Designing a nanobody against a bacterial nucleotidyltransferase

The target is a bacterial nucleotidyltransferase with this sequence: MNMPYGLLERDLEHILAAVKSLPEISQLVLFGSRAKGNFKTGSDVDLAIKGAEVNYETALKLAEILNEEKPLPYFFDVVHYEGVTEPRLIEHIDRVGVVLYSKDALRK

The binder is a nanobody that starts as: QLQLVESGGGLVQAGGSMRLSCAASGSDSGGLMGWHRQAPGKQRELVAAILFIVTDYDDSVKGRFTISRDNTKNTVYLQMNSLKVEDTAVYYCARTEPTTVTYDYWGQGTQVTVSS

Predicted starting complex, target first:
Amino acid sequence: MNMPYGLLERDLEHILAAVKSLPEISQLVLFGSRAKGNFKTGSDVDLAIKGAEVNYETALKLAEILNEEKPLPYFFDVVHYEGVTEPRLIEHIDRVGVVLYSKDALRK
Amino acid sequence: QLQLVESGGGLVQAGGSMRLSCAASGSDSGGLMGWHRQAPGKQRELVAAILFIVTDYDDSVKGRFTISRDNTKNTVYLQMNSLKVEDTAVYYCARTEPTTVTYDYWGQGTQVTVSS
């Protein structure tokens, strides 16, 4: 009821702190069942990261921070958006992905 | 279709305060929301933005302006304190779709005039 996508404000604070620790990340996008609103208790948190300097190592580091270091009760699956080659996944992320963070929000 | 309506503008003395409101009508699933302003003869500029719990501000207004959101009313606010004559402008609220960071929805604007 009080939080969208099954996340609390405190959860988002932890997620954003992890994302900001990897400054090459320019956008964080939620996708999957949580973005569509049809998630179950225990559903993964599916994240895509974007950025010109983002690579697979960036995605692995973020997943490690979120799953192993942060006090979060979810399993996080992180993909490097620019490296996705599966067309159905690209289409899904583009169609339903919810931007949770953008470094460029105030660029004029 | 999403519509944005600004209110709260008017005339205020320098040093004063004013709160702008941006009410959204229609379905609102979130997204980046921002206050922009355009002074006479100048380009429109983004002043403050909010995305979920994250806020950011143009340097010219940091410490004086506060953006906030009341999701129960689908309303975004801009609290403007310590107003200066150079804050005089038409203020617009704007919003993105949840899937983008491009401001596609704009209000009609509300005039703020700061007199010395």

The site includes the target's helical residues E9, L12, E13, L16, D94 and R95, a strand from V98 to S102, and loops at M3 to Y5 and A105 to K108. Numbering runs sequentially along each chain, not by an antibody scheme. Every complex here is a model, and every binding outcome is predicted from such models rather than measured.

In the binder's CDR3 loop, T100 only grazes target V99. How does T100S affect the thermodynamic favourability of binding? It is predicted to be about the same, so we keep the starting design. Serine grazes the same residue, suggesting that threonine's methyl group matters little. New contacts elsewhere, from binder L46 to target K108 and binder T99 to target G97, bring no clear benefit.

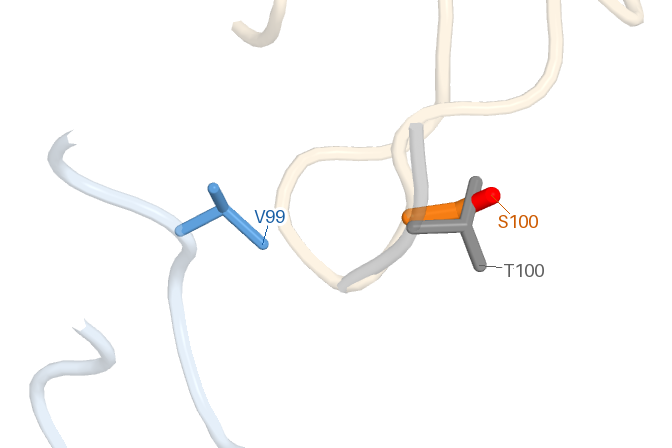
T100S beside target V99, with the old side chain in gray, the new one in orange and the target in blue. Only one of the repeated predictions is pictured each time, with dashes for its possible hydrogen bonds; only those that persist from model to model count as bonds in the text.

In CDR2, binder D56 rests against target L106. Is the binder improved by D56Y? It appears not; predicted binding worsens. Tyrosine contacts target A105 and L106 and hydrogen-bonds to the backbone of S102, but this may not make up for losing a small, negatively charged side chain.

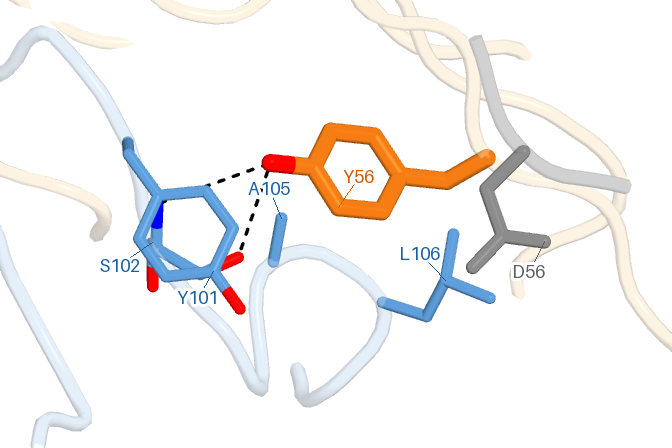
D56Y with target Y101, S102, A105 and L106.

In CDR3, binder T99 touches target V96, while binder T102 has no lasting contact. Does T99N+T102E show enhanced affinity over the best design so far? Yes, predicted affinity is enhanced, and both mutations are carried forward. N99 hydrogen-bonds to the backbone of target D94 and R95, E102 stays free of steady contacts, and binder L46 picks up target K108. Asparagine's amide suits exposed backbone and is a plausible cause, though neither mutation is tested alone.

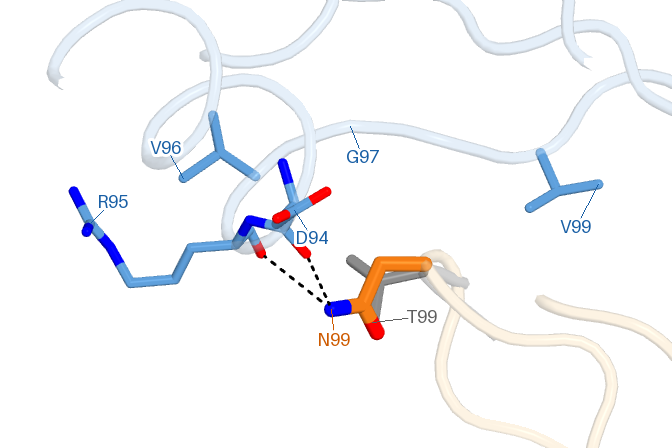
T99N with target D94, R95, V96, G97 and V99.

Binder N99 now holds the target backbone at D94 and R95. What does N99W do to the favourability of binding? It drops sharply in the prediction, and the binder cannot be placed reliably. Tryptophan probably cannot reproduce the amide's hydrogen bonds, and its rings may not fit so close to the backbone.

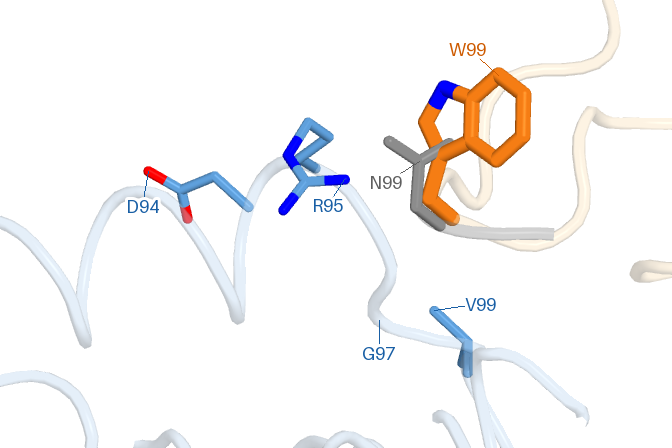
N99W with target D94, R95, G97 and V99.

In CDR2, binder L51 lies along target V99, L100 and Y101, and binder I53 meets the target helix at E9, L12, E13 and L16. Does L51Y+I53N improve the binder? It appears not; predicted binding is far worse, with no dependable model of the complex. Crowding at the strand or lost hydrophobic contact at the helix could each be responsible.

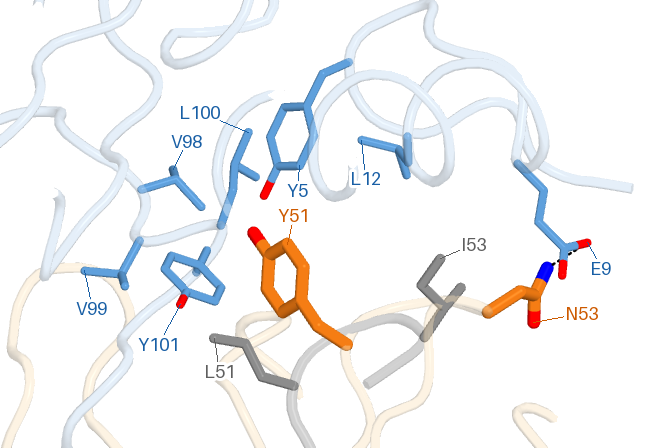
L51Y+I53N with target Y5, E9, L12 and V98 to Y101.

Return to binder D56, next to target L106. Does D56I bind more tightly than the best design so far? No, its predicted affinity is greatly diminished, and its placement is uncertain. A leucine neighbour might seem to invite isoleucine, but the position seems to prefer aspartate's polarity or charge.

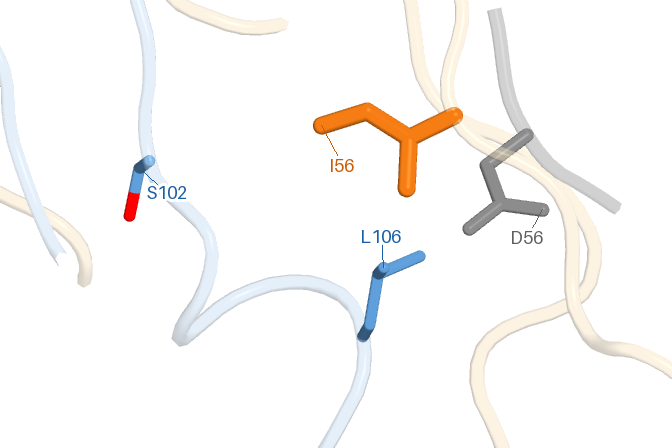
D56I with target S102 and L106.

Binder I53 sits against target L12 and L16, flanked by E9 and E13. How does the favourability of binding respond to I53W? It is computed to fall steeply, and no convincing bound arrangement emerges. The likely reading is that this helix face accommodates a compact aliphatic group but not a broad indole.

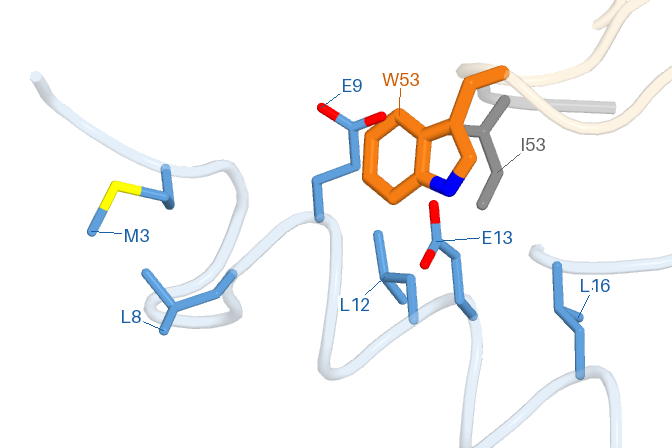
I53W with target M3, L8, E9, L12, E13 and L16.

Binder A49, in CDR2, now just brushes target L106, while binder I53 still lies on the helix. Is the binder improved by A49M+I53L? Apparently not; modelled binding is much worse, and the docking is unreliable. Leucine branches differently from isoleucine and may fit the helix poorly, or methionine may be too long for its space. This pair cannot tell us which.

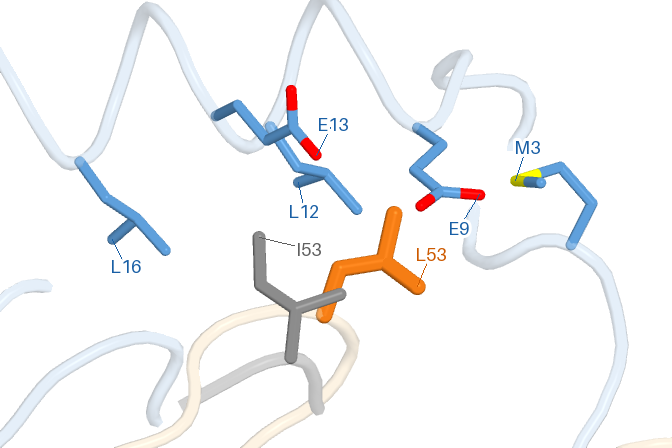
I53L with target M3, E9, L12, E13 and L16.

Next door, binder V54 makes only glancing contact with target L16. Does V54L enhance affinity over the best design so far? Yes, according to the prediction, and we keep it. Leucine reaches target L16, Y101 and L106. Its extra length probably fills a hydrophobic space where helix, strand and loop meet.

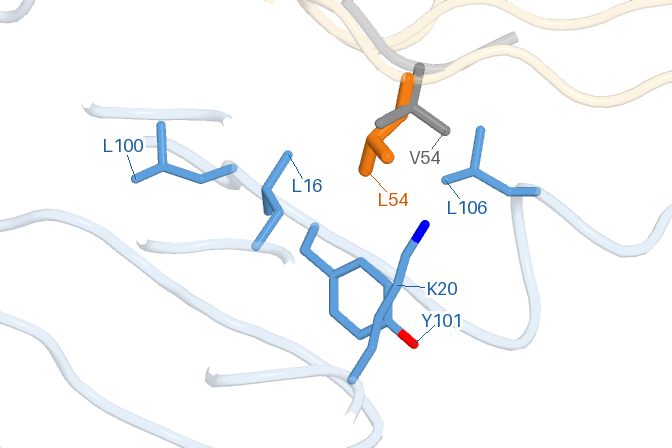
V54L with target L16, K20, L100, Y101 and L106.

Binder I53 contacts the target helix from E9 to L16, and binder V101, in CDR3, touches target V99 and A105. How is the favourability of binding affected by I53Y+V101Q? It goes far down in the prediction, leaving no trustworthy structure. Both mutations replace compact hydrophobic groups with larger, more polar ones, and either could spoil the fit.

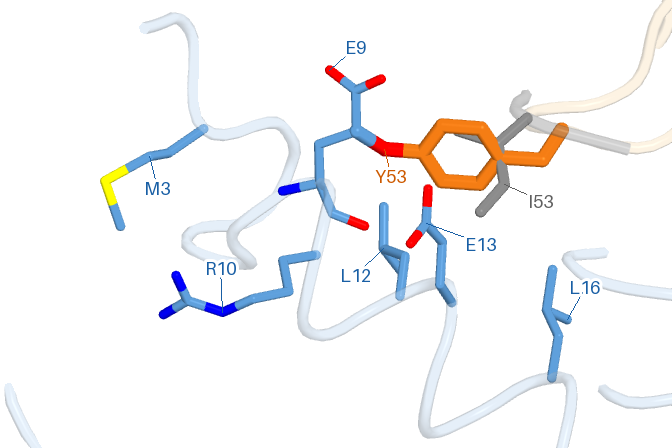
I53Y with target M3, E9, R10, L12, E13 and L16.

Binder F52 nestles among target M3, Y5, L12, V98 and L100, while binder P98 shares a backbone hydrogen bond with target V99. Does F52L+P98Y make a better binder? It appears not; predicted binding worsens greatly, and the binder finds no clear position. Leucine may underfill the ring's pocket, or losing proline's rigidity may unsettle CDR3.

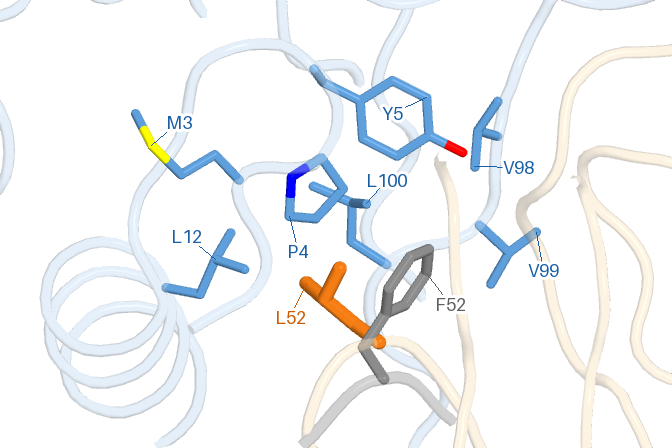
F52L with target M3, P4, Y5, L12, V98, V99 and L100.

Binder A49 is only just within reach of target L106. Does A49V show higher affinity than the best design so far? No, predicted affinity is comparable, so alanine stays. Valine does settle against target L106, but the fuller contact apparently adds little.

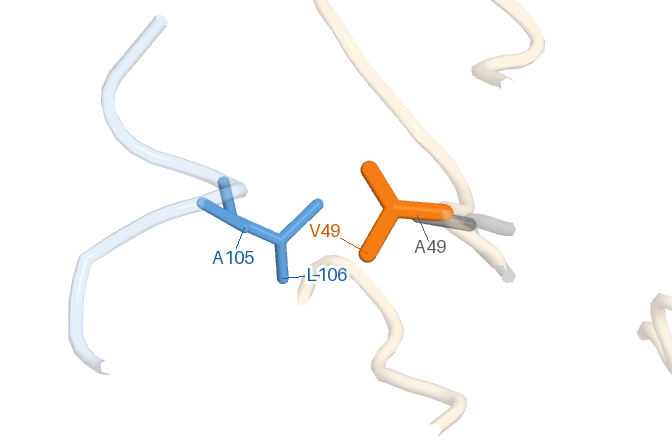
A49V with target A105 and L106.

Binder V101 lies against target V99 and A105. What happens to the favourability of binding with V101F? It is predicted to go down a long way. Phenylalanine keeps both neighbours and adds target S102, so the contacts do not explain the loss. Perhaps accommodating the ring strains the surrounding interface.

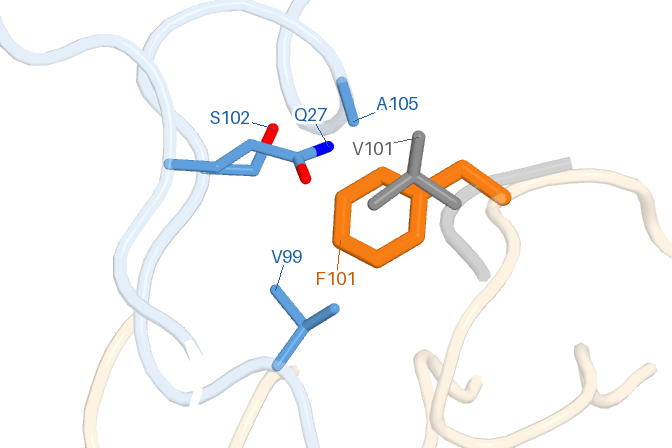
V101F with target Q27, V99, S102 and A105.

In CDR1, binder L32 touches target A105 and L106, while binder I53 faces target E9, L12, E13 and L16. Is the binder improved by L32F+I53E? It seems not; computed binding is far worse, without a credible complex. Glutamate may be repelled by the target's nearby glutamates, although crowding by the new phenylalanine could also contribute.

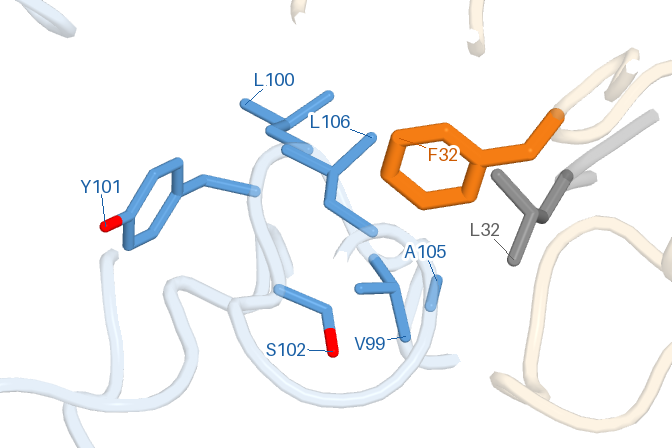
L32F with target V99 to S102, A105 and L106.

Binder T96, in CDR3, has no persistent contact with the target. Does T96S show enhanced affinity over the best design so far? Yes, modelled affinity is enhanced, and the mutation is carried forward. Serine makes no lasting contact either, so the interface offers no direct explanation. Removing a methyl group might let the loop settle more comfortably.

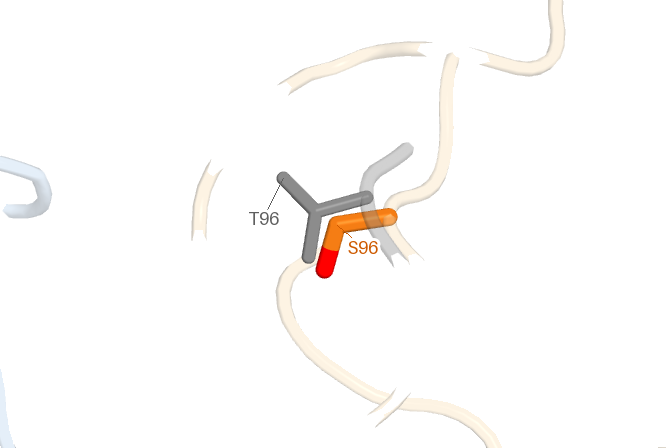
T96S, with no target residue near enough to be drawn.

In this design, binder D56 touches target L106 and R107 and hydrogen-bonds to the backbone of R107 and K108. How does D56Y affect the favourability of binding now? It goes down in the prediction. Tyrosine still touches target L106 and R107 but loses the hydrogen bonds, again suggesting that a carboxylate suits this positively charged loop better.

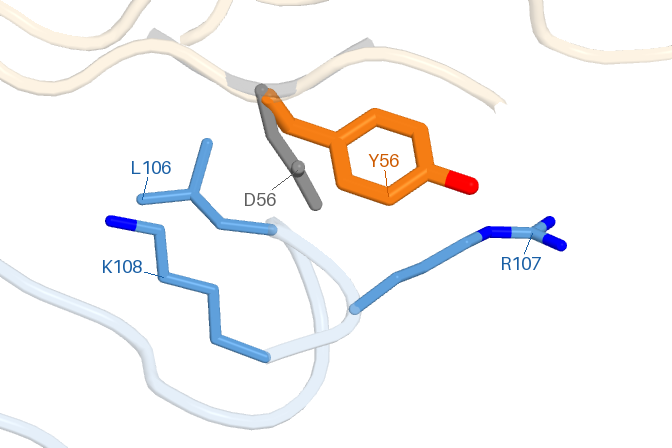
D56Y with target L106, R107 and K108.

Start from the same binder D56, with its hydrogen bonds to target R107 and K108. Is the binder improved by D56F? It appears not; predicted binding is far worse. The ring lies against target L106 and R107 but cannot form those bonds, and nonpolar contact seems a poor substitute.

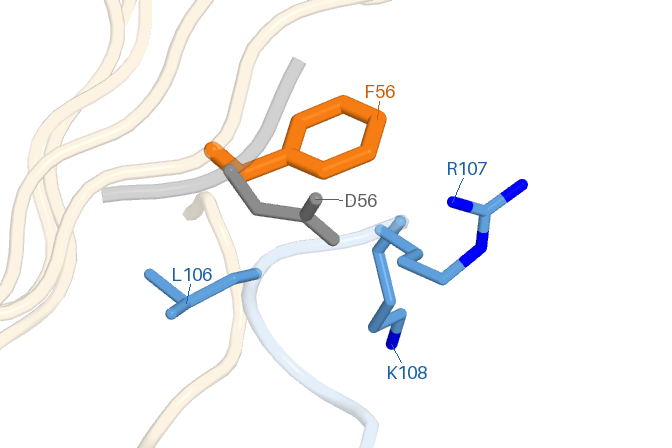
D56F with target L106, R107 and K108.

The best design overall carries V54L+T96S+T99N+T102E. It is predicted to bind far better than the start, and its interface is modelled with confidence. Its sequence is: QLQLVESGGGLVQAGGSMRLSCAASGSDSGGLMGWHRQAPGKQRELVAAILFILTDYDDSVKGRFTISRDNTKNTVYLQMNSLKVEDTAVYYCARSEPNTVEYDYWGQGTQVTVSS

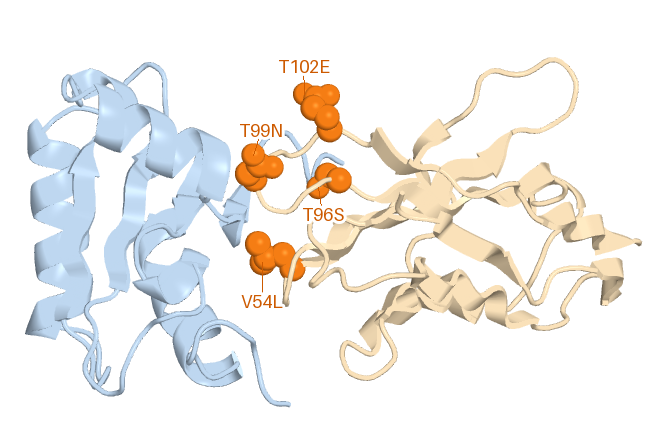
The whole final complex, with the target in pale blue, the binder in pale orange and the side chains that differ from the start as orange spheres.

So what does this target want from a binder? The predictions favour a closely fitted hydrophobic CDR2: L51 on the target strand, aromatic F52 between that strand and the N-terminal loop, I53 on the helix, and L54 reaching target L16, Y101 and L106. Every variant replacing binder I53 fares far worse, though only tryptophan is tested alone, and binder L51 and F52 are changed only alongside other mutations.

Around that core, the models favour small polar side chains that bond to the target's backbone, with binder D56 at target R107 and K108, and binder N99 at target D94 and R95. Binder P98 pairs its backbone with target V99, while the binder's aliphatic L32 and V101 cover target A105. Away from the contacts, serine is preferred to threonine at binder position 96. The predictions argue against bulky rings at binder positions 53, 99 and 101, and against trading D56 for a hydrophobic or aromatic residue, even when the replacement touches more of the target.